# Antibody Fv variants against 4-carboxymuconolactone decarboxylase

Target, a bacterial 4-carboxymuconolactone decarboxylase: MTVKQTAGRDNLGKLAPQFAALNDDVLFGEVWARESTLSLHDRSMITIACLMTSGDFPQLKAHFKMGKDHGISKDEAVEIVTHLAFYAGWPKAWSAMALIKEVYGE

Starting Fv, numbered sequentially along each chain (H: heavy, L: light): VH: EVQLVESGGGLVKPGGSLKLSCTASGFTFKEHFMSWVRQTPEKRLEWVAFISTGGTKTYYPDTVKGRFTISRDNAENTLYLQMSSLKSEDTAIYYCARIRFGAFDYWGLGTTLTVSS VL: DIQMTQSPSSLSASLGGRVTITCKASQDIYNSLAWYQHKPGKGPRLLIHYASKLQPGIPSRFSGSGSGRDYSFSISNLEPEDVATYYCLQDLYDYSFGAGTKLELK

Backbone model:
Amino acid sequence: MTVKQTAGRDNLGKLAPQFAALNDDVLFGEVWARESTLSLHDRSMITIACLMTSGDFPQLKAHFKMGKDHGISKDEAVEIVTHLAFYAGWPKAWSAMALIKEVYGE
Amino acid sequence: EVQLVESGGGLVKPGGSLKLSCTASGFTFKEHFMSWVRQTPEKRLEWVAFISTGGTKTYYPDTVKGRFTISRDNAENTLYLQMSSLKSEDTAIYYCARIRFGAFDYWGLGTTLTVSS
Amino acid sequence: DIQMTQSPSSLSASLGGRVTITCKASQDIYNSLAWYQHKPGKGPRLLIHYASKLQPGIPSRFSGSGSGRDYSFSISNLEPEDVATYYCLQDLYDYSFGAGTKLELK
């Protein structure tokens, strides 16, 4: 059972324990925890926008999964990518649509 | 400055129910993960429950899962622990604790639950 | 389940002396370890988090070290106020405490 985000420690705990702790305990444990200021849903939307724009597709896939858990519907995810295609570019939008298919299904 | 004040402890028979409360002051309660931790008569500390800032995620050890429910009222700066199907093994001092940077950085003074026939 | 083995269970030391308490985890915990002081009638007090980081307001005579599975906590220049029970806590995936060490003065 896991009571907090552990992706940092699971993947990098041996190599980079301080980086992993900052990821799990500060990013997710303090910044993401301030839900009353900005909801988990909205935090996921802006994180998806950032990751699609930078082209960080492995992290984008993880954040589509997290966004689904935070209440981003398939239609919203498609609309986010459609909107961003005109700002971040069509090749990145095509790649992001493929990730939506993997996470939400066809 | 940070203060956590537990209440609602008492004597209960096995199988009974009880709800603990914890009032918070001196910090922005709604921005912090919270927990309940208990100290058994043998002086062991045991984590009991976890709740996220918005109350959307809750976690429990297997020893209390299904019997205990953690909840919060952010408007009243209050944390709760609803306990049911109480066992003698649940006898303990129950502490309200704030979580920061992964650890329990502030604790209350505790409230005592005794479960006996 | 991560088990924490804390030793010794009790110890006695002289004023001005130094004591060391150890905790061993059943697996690597990547410095996800805290040390607490607990006095009767009070709540536990966080002394150290992330294995070695001293909390604000805690005297520098308290220290922590270790990595992997093996962690140590030391008090130098012992004072009467240090009479207490001390606990380690792992906070990697969930929470489990060591059994505690009762410190007494000779």

All structures and changes in binding were computed, not measured.

## The light chain and the target's N-terminal region

The first variant combined H:Y59R and L:S32Y. H:Tyr59 had rested against the target's Met1 and Val3, and L:Ser32 had hydrogen-bonded to its Arg9. The predicted outcome was a loss of binding relative to the starting design, which remained the incumbent. No reliable pose emerged. A charge beside nonpolar residues or a bulky ring near Arg9 could each have been responsible.

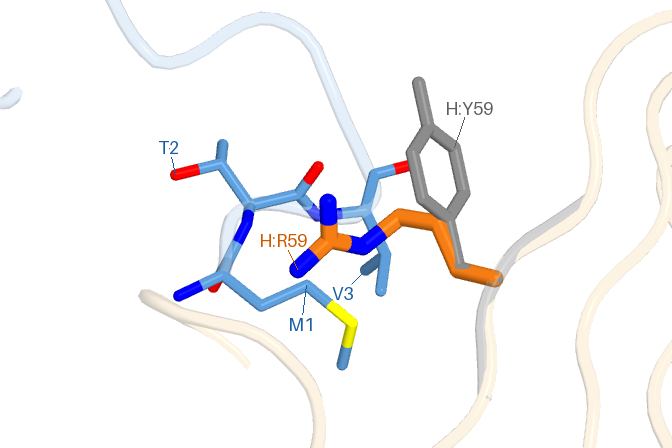
H:Y59R laid onto the earlier design's pose near target Met1, Thr2 and Val3, with the old side chain gray, the new one orange and target residues blue. These views use one predicted model apiece and draw its polar contacts as dashes; the text counts only contacts that most of the models share.

Next came L:Y50I with L:L92D. L:Tyr50 had hydrogen-bonded to the target backbone at Pro17 and Gln18 and touched Gln18 and Ala21, while L:Leu92 had lain against Arg9. The model suggested that this variant might well bind less tightly than the incumbent, and its placement was uncertain. Isoleucine lacks tyrosine's hydroxyl, and any attraction between the aspartate and Arg9 evidently did not rescue the pair.

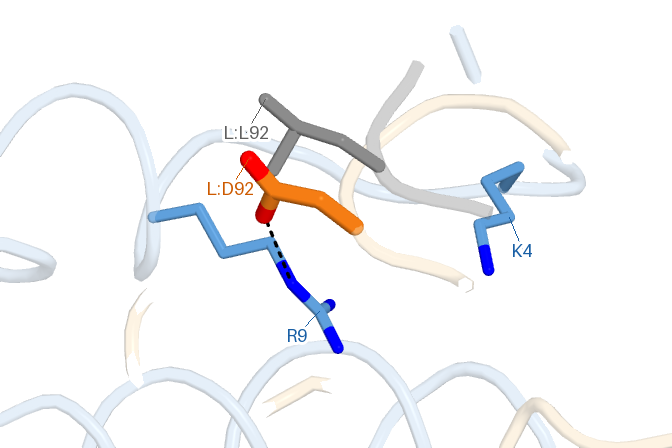
L:L92D beside target Lys4 and Arg9.

L:D28E lengthened a CDR-L1 residue that had no steady hold on the target. Compared with the incumbent, it produced equivalent predicted binding and was not kept. The glutamate made no lasting contact either, which probably explains the indifference.

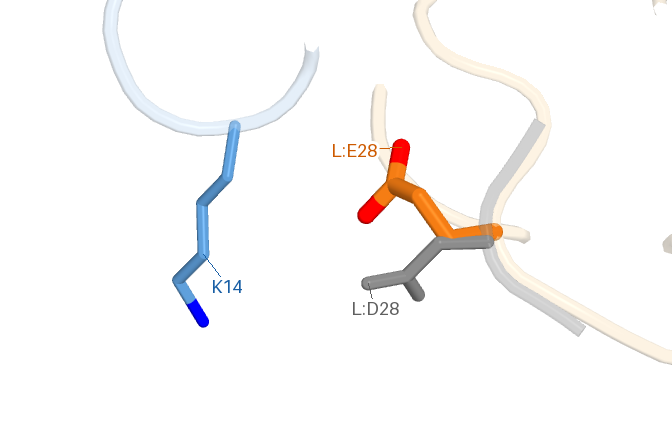
L:D28E with target Lys14.

## The heavy-chain loops and their neighbours

H:K30Q replaced a lysine that had leaned on the target's Ser36. The variant kept its predicted affinity and was set aside. Glutamine preserved the contact and added a hydrogen bond to Ser36, but such a bond may gain little where water can serve equally well.

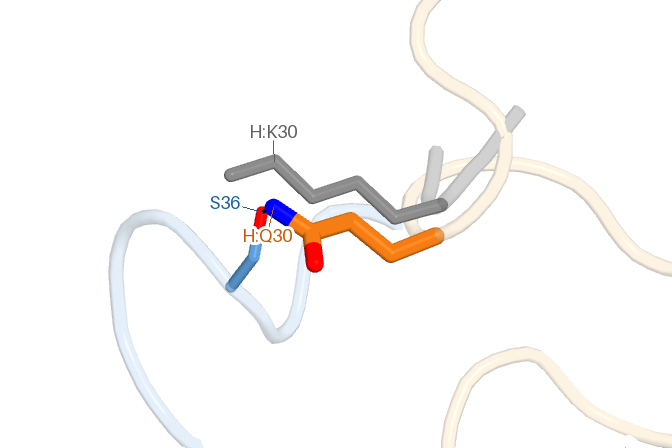
H:K30Q next to target Ser36.

H:T53I was paired with H:F101N. H:Thr53 had touched the target's Ala33 and hydrogen-bonded to its backbone and to Glu35. H:Phe101 had covered Val26 and Glu30, with a backbone hydrogen bond to the latter. With these edits, the complex was expected to be less stable than the incumbent's. It could not be modelled with confidence, but losing either the threonine hydroxyl or a large side chain over Val26 was a plausible cause.

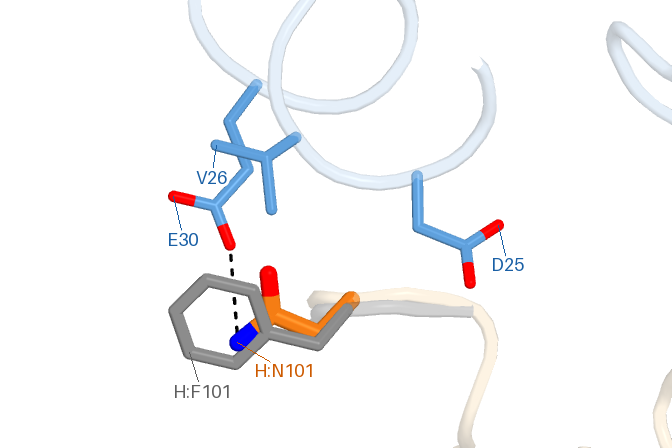
H:F101N among target Asp25, Val26 and Glu30.

H:E31K reversed the charge of a residue lying against the target's Arg34. Predicted affinity fell, and the incumbent stood. Although no dependable pose was found, repulsion between the lysine and Arg34 was the likely reason.

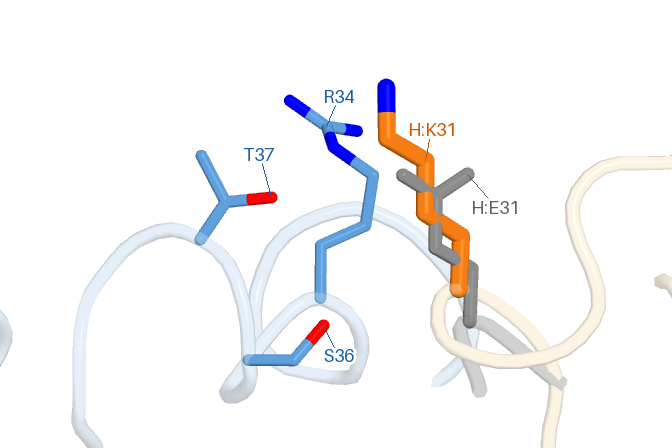
H:E31K near target Arg34, Ser36 and Thr37.

H:F50D and L:Y30F changed two aromatics: H:Phe50 had contacted the target's Val3, and L:Tyr30 its Gly13 and Lys14. The computed result was weaker binding than the incumbent's, with the pose unresolved. Burying a carboxylate against valine seemed more costly than removing a hydroxyl, though neither edit was tried alone.

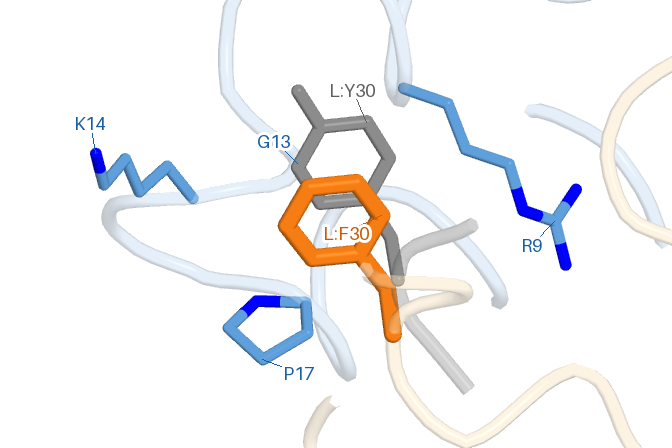
L:Y30F with target Arg9, Gly13, Lys14 and Pro17.

## CDR-H3 and CDR-H1

H:R100K altered an arginine that had packed against the target's Glu30 and formed a salt bridge with it. Taken alone, this variant looked likely to bind about as tightly as the incumbent in the model, and it was not adopted. The lysine only grazed Glu30, and H:Tyr59 lost touch with Met1. The salt bridge therefore appeared to contribute little.

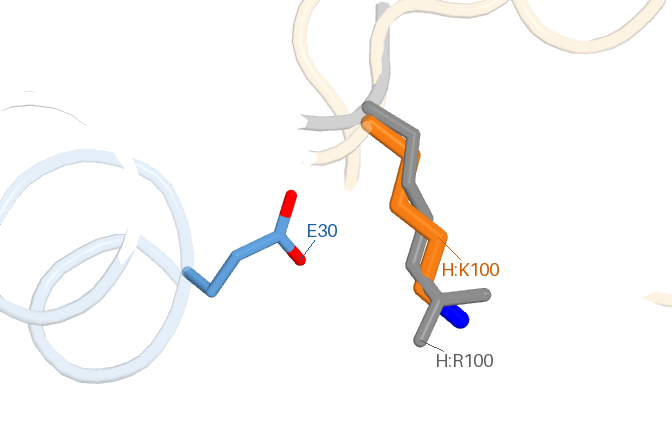
H:R100K opposite target Glu30.

H:F33H came with H:G102M. H:Phe33 had sat against the target's Gly29 and Ala33, whereas H:Gly102 had scarcely reached Lys4 and Asp25. The edits produced tighter predicted binding, and this variant became the incumbent.

The histidine retained Ala33 and hydrogen-bonded to the Gly29 backbone, while the methionine packed against Lys4, Asp25 and Gly29. L:Tyr30 gained contact with Arg9, but H:Arg100 lost its grip on Glu30 and L:Tyr50 its packing against Gln18. Filling vacant space and satisfying a backbone polar group could both have helped.

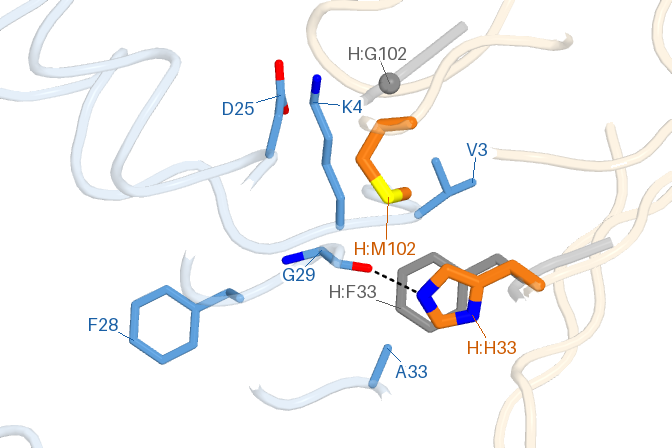
H:G102M and H:F33H among target Val3, Lys4, Asp25, Phe28, Gly29 and Ala33.

H:K30M again changed the lysine resting on the target's Ser36. The variant retained the new incumbent's predicted affinity and was not carried forward. Methionine made the same contact, and L:Tyr50 recovered its packing against Gln18. With lysine, glutamine and methionine all comparable, charge seemed unimportant here.

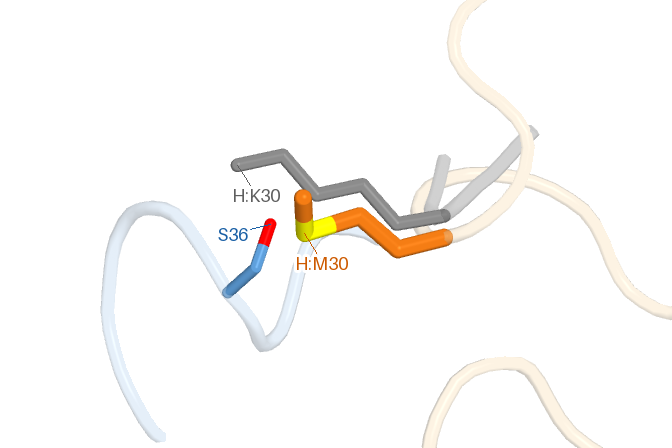
H:K30M next to target Ser36.

## CDR-L3 and the adjoining loops

H:R100L was combined with L:Y93F. By then H:Arg100 only brushed the target's Glu30. L:Tyr93 touched Thr2 and Thr6, shared a backbone-to-backbone hydrogen bond with Val3, and hydrogen-bonded to Asp10. The modelled complex was far less stable than the incumbent's and had no trustworthy pose. Removing the hydroxyl that engaged Asp10 was a likely cost, although a leucine near acidic Glu30 may also have hurt.

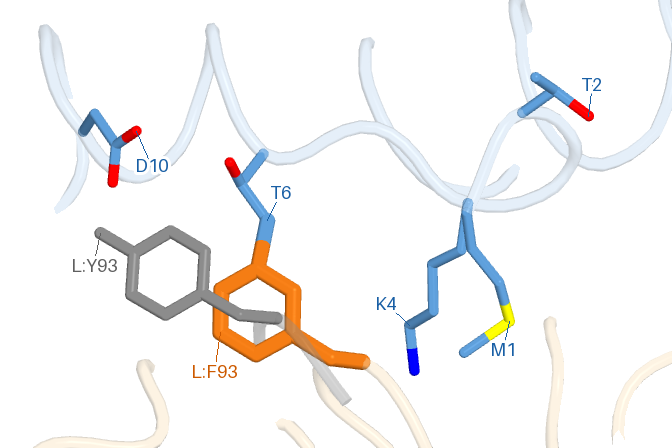
L:Y93F with target Met1, Thr2, Lys4, Thr6 and Asp10.

L:S32Y returned alongside L:D94V. The serine had still been hydrogen-bonded to the target's Arg9, and L:Asp94 had made only glancing contact with Val3. Predicted affinity dropped sharply from the incumbent's, leaving the binding mode unclear. Both variants carrying L:S32Y had now fared worse, consistent with crowding near Arg9, but each included a second edit.

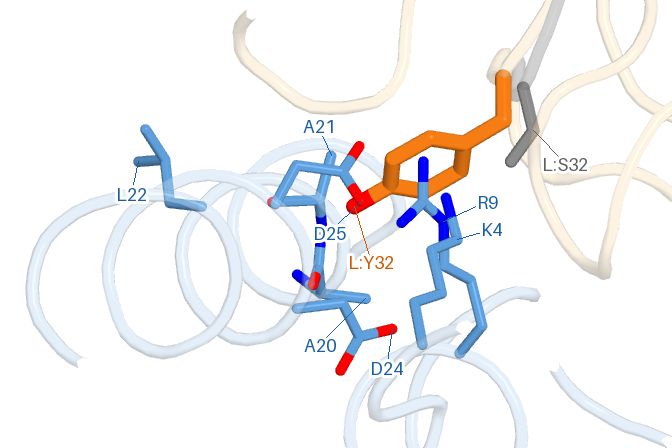
L:S32Y laid onto the earlier design's pose, near target Lys4, Arg9, Ala21, Asp24 and Asp25.

H:F101Y and L:Y93L changed the phenylalanine over the target's Val26 and Glu30 and the tyrosine engaging Thr2, Val3, Thr6 and Asp10. The predicted outcome was a large loss of binding, so the incumbent stayed. No convincing pose was obtained. Leucine, like phenylalanine before it, could not hydrogen-bond to Asp10, which suggested a shared cause without clearing H:F101Y.

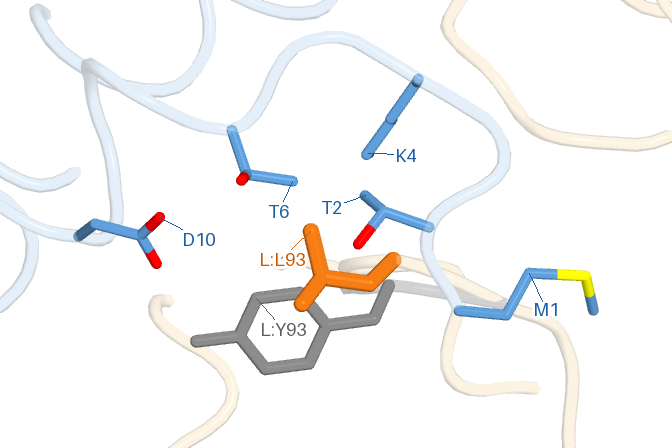
L:Y93L laid onto the earlier design's pose, near target Met1, Thr2, Lys4, Thr6 and Asp10.

## The target surface from Asp25 to Ser36

H:E31N was joined with H:F101R. In the incumbent, H:Glu31 formed a salt bridge with the target's Arg34, and H:Phe101 still covered Val26 and Glu30. The prediction was that this variant might well bind more tightly, and it took over as incumbent.

The asparagine lay against Arg34 and hydrogen-bonded to Ser36. The arginine kept the Val26 packing and the backbone bond to Glu30, while H:Arg100 regained its salt bridge. A long, positive side chain may have suited a site where Val26 lies between acidic Asp25 and Glu30, though the two edits' shares were unknown.

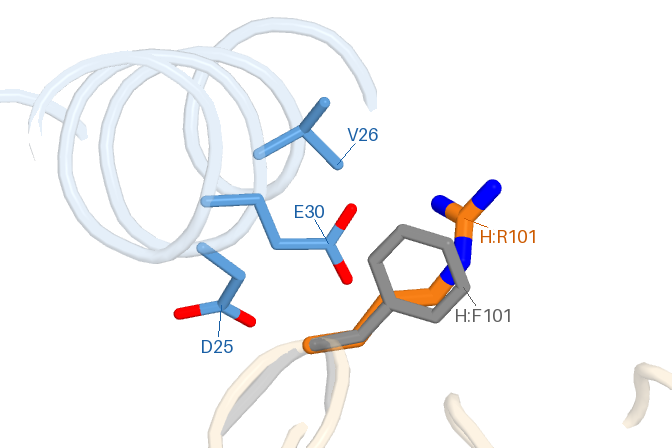
H:F101R among target Asp25, Val26 and Glu30.

H:S52N enlarged a CDR-H2 serine with no persistent target contact. It gave tighter predicted binding than the incumbent and was carried forward. The asparagine just reached the target's Glu35, while H:Asn31 lost its bond to Ser36 and H:His33 its contact with Ala33. These contacts did not explain the gain.

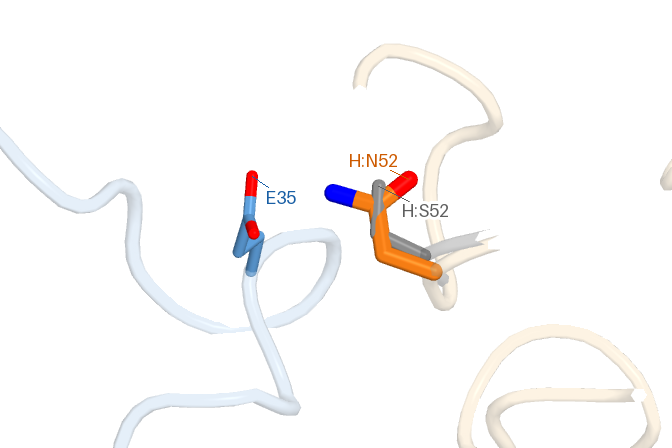
H:S52N near target Glu35.

H:G54V added a side chain at a CDR-H2 position that had not consistently touched the target. The variant gained predicted affinity and replaced the incumbent. Valine packed against the target's Glu35, probably extending the interface over the nonpolar stretch of that side chain.

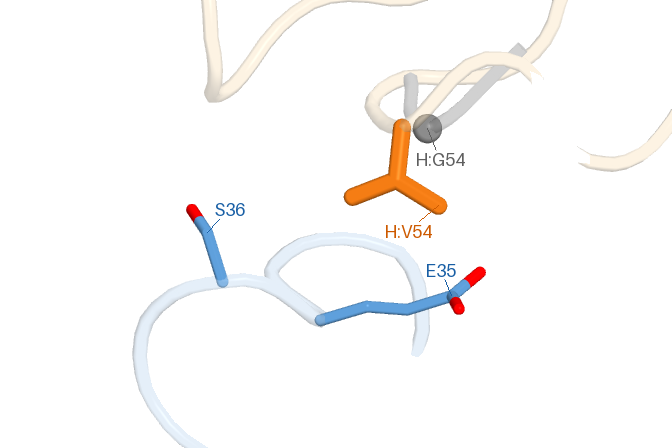
H:G54V beside target Glu35 and Ser36.

## What the target wants from a binder

The best design carried H:E31N, H:F33H, H:S52N, H:G54V, H:F101R and H:G102M, with the light chain unchanged. It had a confidently modelled interface and was predicted to bind far better than the start.

Its sequence: VH: EVQLVESGGGLVKPGGSLKLSCTASGFTFKNHHMSWVRQTPEKRLEWVAFINTVGTKTYYPDTVKGRFTISRDNAENTLYLQMSSLKSEDTAIYYCARIRRMAFDYWGLGTTLTVSS VL: DIQMTQSPSSLSASLGGRVTITCKASQDIYNSLAWYQHKPGKGPRLLIHYASKLQPGIPSRFSGSGSGRDYSFSISNLEPEDVATYYCLQDLYDYSFGAGTKLELK

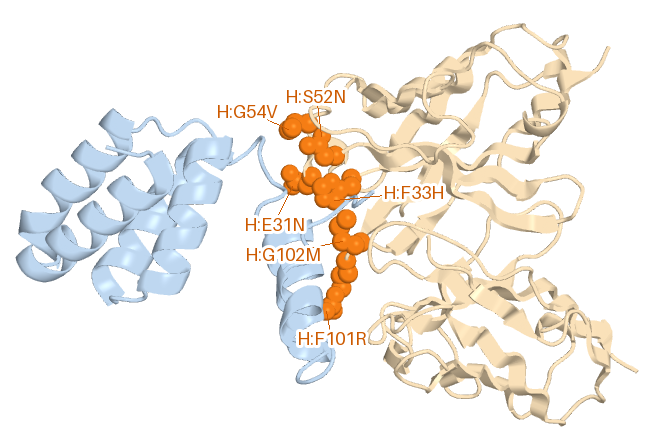
The whole final complex, with the target pale blue, the binder pale orange and side chains that differ from the start as orange spheres.

The predictions favored keeping the hold on the target's N-terminal region. H:Trp47, H:Phe50, H:Tyr59 and L:Tyr95 supplied aromatic packing around Val3. L:Tyr93 bonded to Asp10, L:Tyr50 to the Pro17 and Gln18 backbone, and the small, polar L:Ser32 to Arg9, which L:Tyr30 and L:Leu92 also touched. Variants that removed those hydroxyls, enlarged L:Ser32 or put charges near Val3 fared worse, though always with paired edits.

The predicted gains came along the target's Asp25 to Ser36. They favored a compact nonpolar residue at H:54 against Glu35 and asparagine at H:52, with H:Thr53 retained at Ala33. They also favored two pairs: histidine at H:33 for the Gly29 backbone with space-filling methionine at H:102, and neutral asparagine at H:31 with long, basic arginine at H:101. H:30 tolerated varied side chains, and L:28 and H:100 accepted conservative swaps. The clearest single thing to avoid was a positive charge at H:31, facing the target's Arg34.